The target was a DUF1491 family protein from Hirschia, or possibly one domain of it: MSFAVETKLWVDALVRRASIGGAYSLVERVGDEKRGDVVIKTRRPNGDVSLIGRAFSPNEEIVFQFIRPENPIMTEAEADAYLTKRISYDADIWIVEIADKEGRHFLEERILPIIENDPFR

The starting design was a 68-residue minibinder: GAKAGKVFFVMAFDPGKFEVNGIKDVEPEFKDHPITMLEKFYKYNYDKMPESVRKKVEEAIEEVKKVE

The site centred on the target's strand from Y24 to R29, with neighbouring R43, P45 and I95 to K101, and helices bearing K8 to R16 and E76 to I87. The binder met it with a helix, a short strand and loops. All structures and binding outcomes here came from computation, not measurement.

## Step 1: positions 8 and 34

The binder's F8 and P34, neither in steady contact with the target, both became L. Predicted affinity was far higher, and this variant became the reference. L34 lay against the target's Y24, L8 grazed its S25, and binder H33 gained a hydrogen bond to its P45 backbone. Replacing proline may have steadied the helix while covering Y24, though neither swap was tested alone.

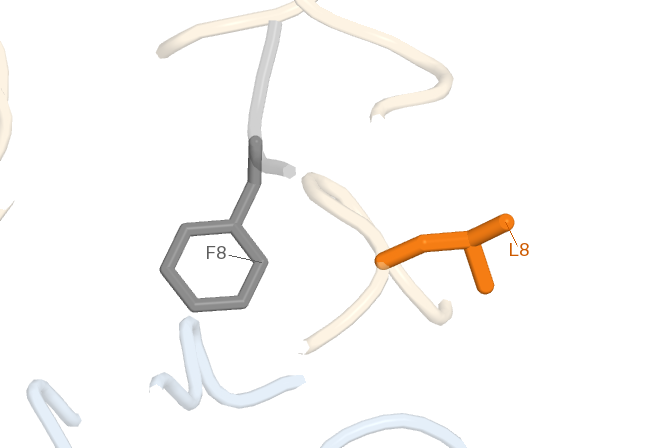
F to L at position 8, with no target residue near enough to draw; close-ups show old side chains gray, new ones orange and target residues blue. Throughout, dashed lines are the polar contacts of just the one model drawn; a bond that most other predictions lack is treated as absent in the text.

## Step 2: positions 7 and 9

The swaps were V to K at position 7 and F to L at 9, where the old residues touched the target's Y24 and grazed its S25, respectively. Modelled binding was about level with the reference, which stayed. K7 spanned the target's G22 to Y24 and L9 reached its V15, without evident benefit.

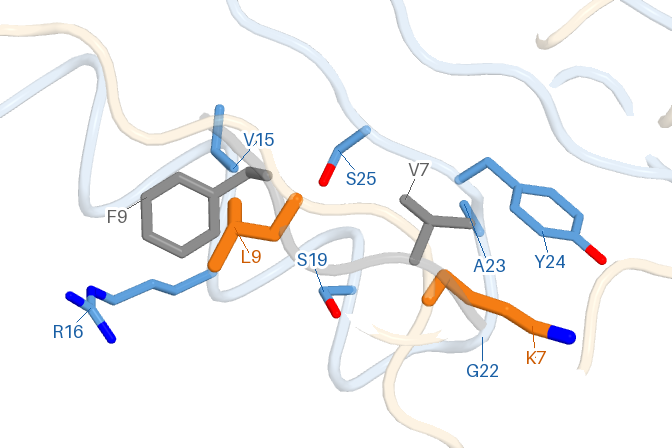
V to K at 7 and F to L at 9, near target V15 and G22 to Y24.

## Step 3: positions 8, 13, 33 and 44

L8 became I, F13 Y, H33 M and Y44 R. Respectively, they had touched the target's S25 (lightly), V30, R43 and P45, and E28, R29, I87 and I95. The swaps made predicted binding worse. R44 formed salt bridges with the target's E28 and D80, but the pose shifted. Those bridges perhaps could not replace tyrosine's broad contact and histidine's hydrogen bond.

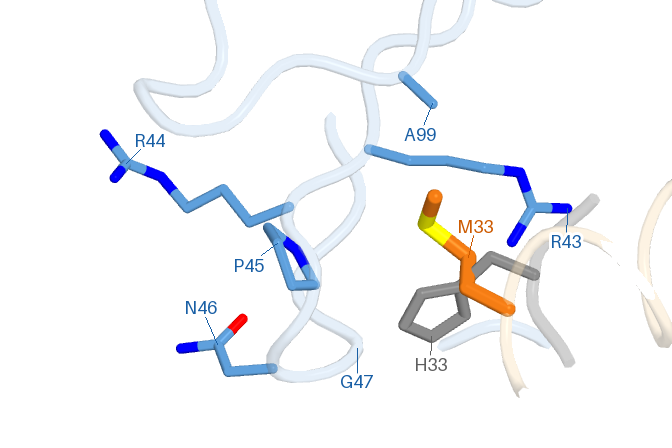
H to M at 33, near target R43, P45 and A99.

## Step 4: positions 7, 9, 13 and 30

V7 became F, F9 and F13 became L, and F30 became Y. The first three had met the target's Y24, S25 (lightly) and V30; F30 sat among its Y24, P45 and A99 to K101. The reference held a large predicted advantage. Y30 hydrogen-bonded to the target's K101 backbone but left its P45 and D100, suggesting that the hydroxyl displaced a well-fitted ring.

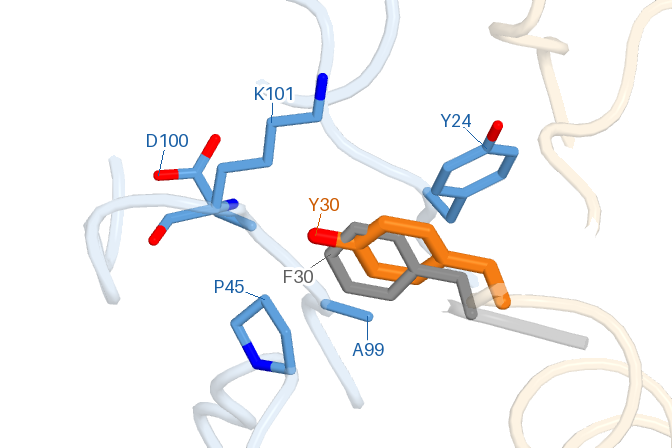
F to Y at 30, among target Y24, P45 and A99 to K101.

## Step 5: positions 13 and 48

F13, touching the target's V30, became K; K48, hydrogen-bonded to that valine's backbone, became L. The variant behaved as a roughly equivalent binder in the model and was not kept. K13 made a backbone hydrogen bond to the target's K8, and L48 rested on its V30. Neither old side chain seemed essential.

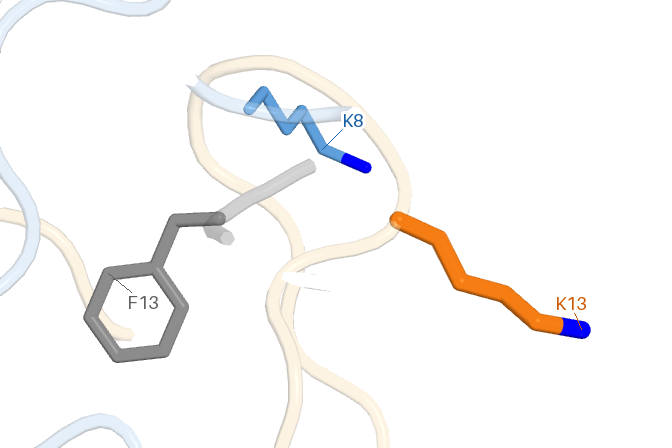
F to K at 13, beside target K8.

## Step 6: positions 13, 30, 33 and 34

F13, H33 and L34 each became Y, and F30 became M. F13 had touched the target's V30; the others covered its patch around Y24 and P45. Computed affinity was far lower. Y33 hydrogen-bonded to the target's E97, but M30 retained only its Y24, which Y34 merely brushed. Thinner coverage of this patch probably contributed.

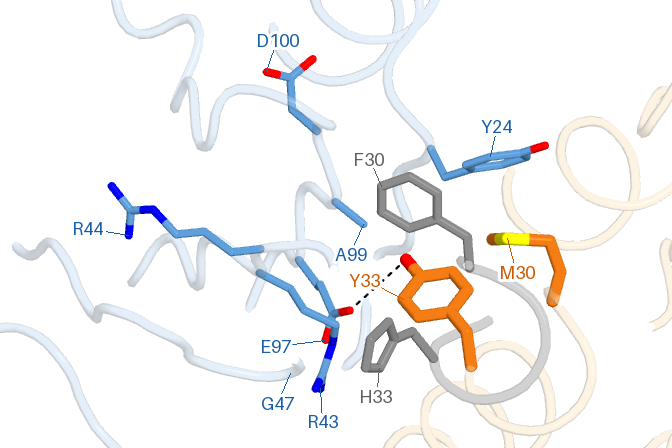
H to Y at 33 and F to M at 30, near target Y24, R43 and E97.

## Step 7: positions 12 and 40

A12, grazing the target's D12, became S. K40, salt-bridged to the target's E76 and D80, became E. Against the reference, predicted binding was much inferior. S12 made no lasting contact. E40 paired with the target's K41 and R43 but faced its acidic E28, E76 and E97, so repulsion was a likely cause.

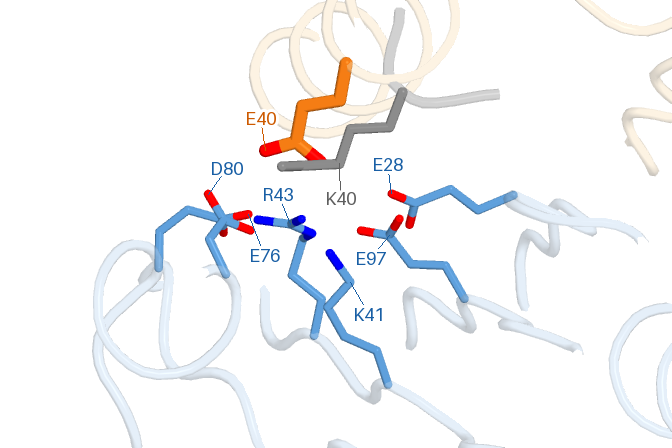
K to E at 40, among target E28, K41, R43, E76, D80 and E97.

## Step 8: positions 5, 38, 44 and 45

G5 became N, L38 W, Y44 K and N45 Y. On the target, G5 had bonded to the S19 backbone, L38 had brushed L26, Y44 had covered E28, R29, I87 and I95, and N45 had hydrogen-bonded to the E28 and V30 backbone. The swaps made expected binding far worse. No reliable pose emerged, leaving the cause unresolved.

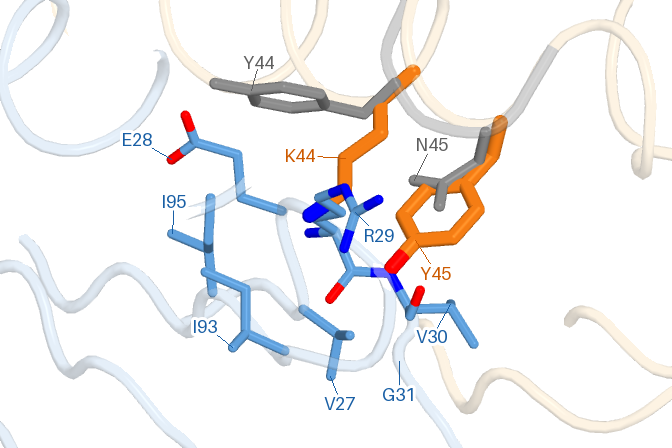
Y to K at 44 and N to Y at 45, overlaid on the earlier pose near target E28 to V30 and I95.

## Step 9: positions 26, 30, 34 and 45

V26 became L, F30 I, L34 W and N45 V. The first three had touched the target's Y24, V26 only faintly, while N45 bonded to its backbone. The prediction strongly favored the reference. The variant could not be placed with confidence; losing F30's ring and N45's amide were both plausible causes.

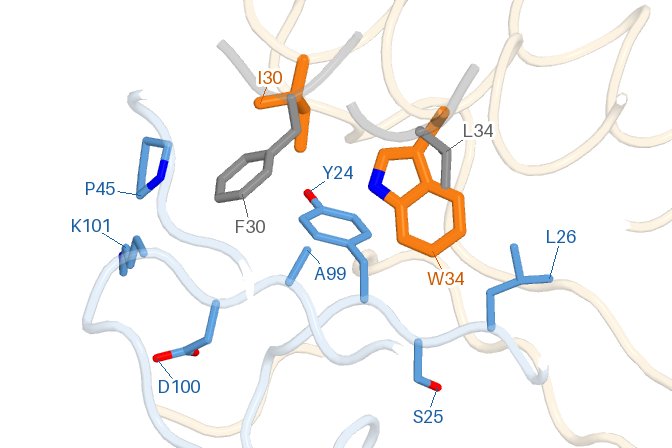
F to I at 30 and L to W at 34, near target Y24 and P45.

## Step 10: positions 13, 14, 30 and 34

F13 became Y, D14 I, F30 L and L34 Q. F13 had touched the target's V30, D14 nothing consistently, and F30 and L34 shared its Y24. The variant was modelled as a severely compromised binder, with no dependable pose. Weakening the hydrophobic cover over Y24 may have been responsible.

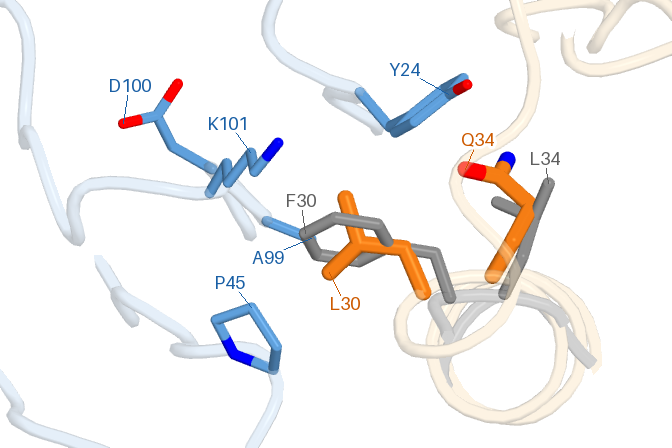
F to L at 30 and L to Q at 34, near target Y24 and P45.

## Step 11: positions 6, 27, 44 and 48

K6 became R, E27 D, Y44 R and K48 T. On the target, K6 had touched Y24, E27 had engaged Y24 and K101, Y44 had reached I87 and I95, and K48 had bonded to V30. Predicted affinity fell sharply. D27 kept its partners, but T48 lost contact and the pose moved. R44 bridged to the target's E28 and abandoned the isoleucines, again suggesting that charge substituted poorly for the ring.

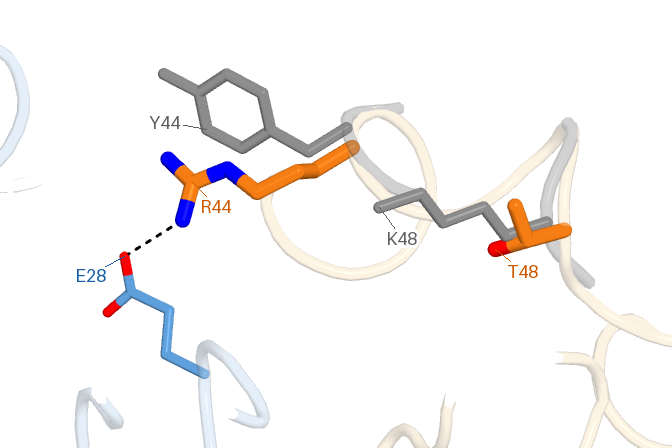
Y to R at 44 and K to T at 48, with target E28.

## Step 12: positions 7, 10, 11 and 13

V7 became K, V10 A, M11 Q and F13 L. V7 had touched the target's Y24 and F13 its V30; the other two had no regular partners. Modelled binding was superior, and the variant became the reference. On the target, K7 hydrogen-bonded to the G22 backbone, A10 met L26, Q11 skimmed R16, and L13 settled against K8, V11 and D12. Smaller side chains perhaps let this segment fit closer. The swaps at 7 and 13 had appeared earlier without gains, so the combination may have mattered.

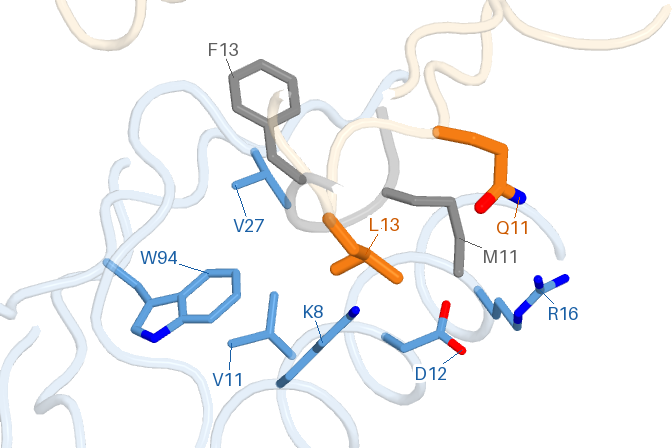
F to L at 13 and M to Q at 11, near target K8, V11, D12 and R16.

## Step 13: positions 7 and 13

K7, along the target's G22 to Y24, became P; L13, against its K8, V11 and D12, became D. The swaps made predicted binding worse. P7 kept only the target's Y24, and D13 only its K8. Proline could not supply lysine's hydrogen bond, and aspartate probably suited the target's V11 and acidic D12 poorly.

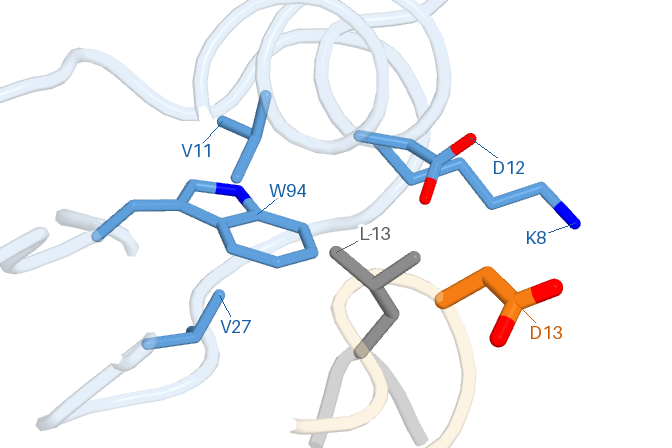
L to D at 13, near target K8, V11 and D12.

## Step 14: positions 30 and 45

F30, in the target's Y24 and P45 patch, became V; N45, bonded to its E28 and V30 backbone, became F. The computed advantage lay heavily with the reference. No trustworthy pose was found. Valine was probably too small for the patch, and phenylalanine could not form the amide's hydrogen bonds.

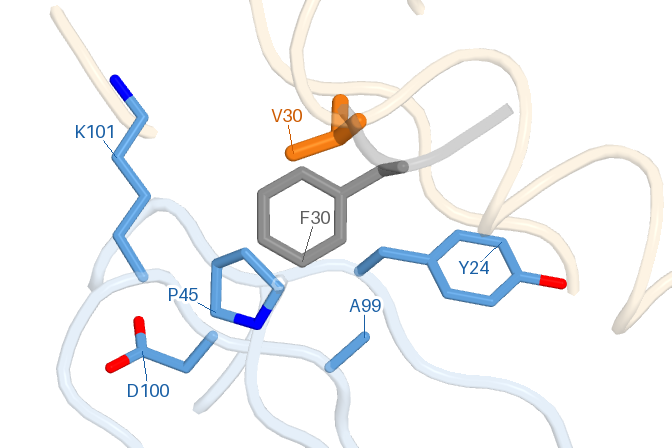
F to V at 30, among target Y24, P45 and A99 to K101.

## Step 15: positions 37 and 40

M37, lying on the target's S25, L26 and E97, became N; K40, paired with its E76 and D80, became R. The variant behaved as a much weaker binder in the model. N37 hydrogen-bonded to the target's E28 and E97, while R40 lost its D80 and approached its positive R43. A polar group over L26 and poorer charge pairing could each have hurt.

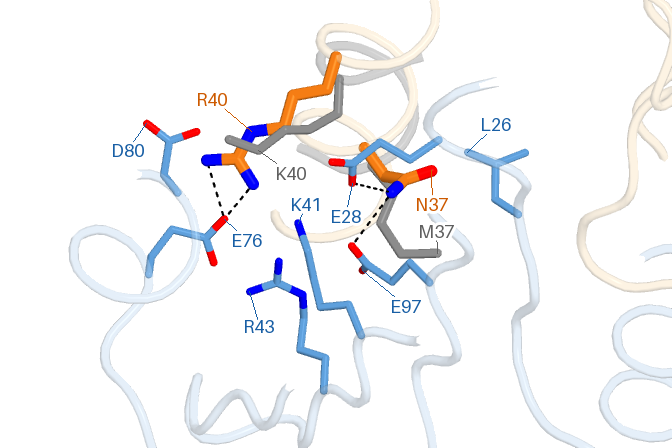
K to R at 40 and M to N at 37, near target L26, E28, R43, E76 and E97.

## Step 16: positions 30 and 34

F30 became D and L34 became M; both had touched the target's Y24, with F30 extending to its P45 and A99 to K101. Predicted affinity was far lower. Both still met Y24, D30 through a hydrogen bond, but the ring's other contacts vanished, probably the main cost.

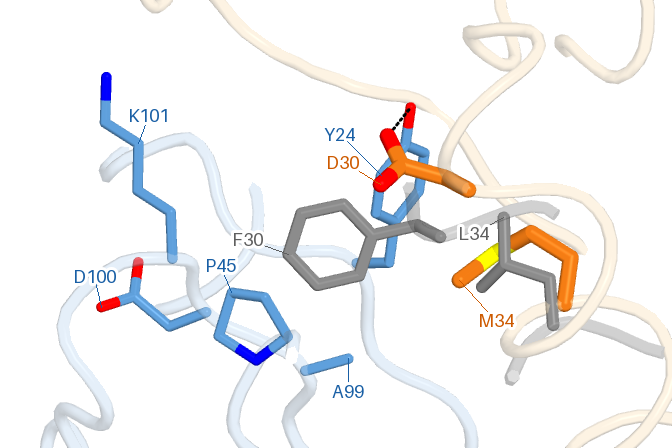
F to D at 30 and L to M at 34, near target Y24, P45 and K101.

## What the predictions favor

The best design came from step 12 and carried L8, L34, K7, A10, Q11 and L13. It had a confidently modelled interface and far better predicted binding than the start: GAKAGKKLFAQALDPGKFEVNGIKDVEPEFKDHLITMLEKFYKYNYDKMPESVRKKVEEAIEEVKKVE

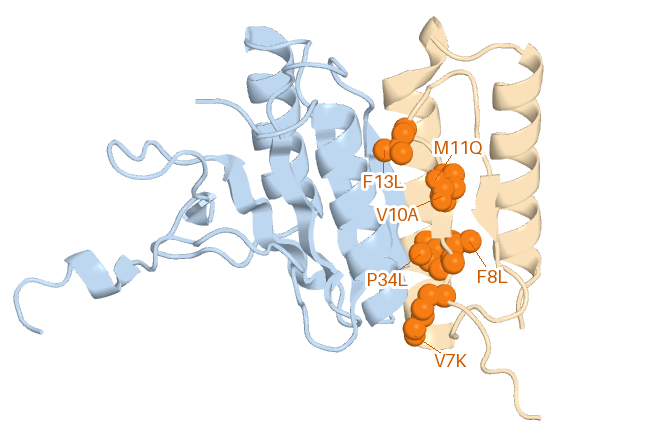
The final complex, with the target pale blue, the binder pale orange and changed side chains as orange spheres.

Because swaps always came in groups, preferences at single positions remained inferences. The predictions favored phenylalanine at binder position 30, leucine at 34 and histidine at 33 over the target's Y24 and P45 patch. Further along the helix, they favored methionine at 37 on the target's L26, lysine at 40 by its E76 and D80, tyrosine at 44 against its I87 and I95, and asparagine at 45 bonding to its backbone. Positions 7 to 13 were more tolerant, doing best with lysine at 7, alanine at 10 and leucine at 13.

Every variant replacing F30, K40, Y44 or N45 fared worse. The predictions argued against an acid at 40, and against trading broad nonpolar contact for an extra hydrogen bond or salt bridge.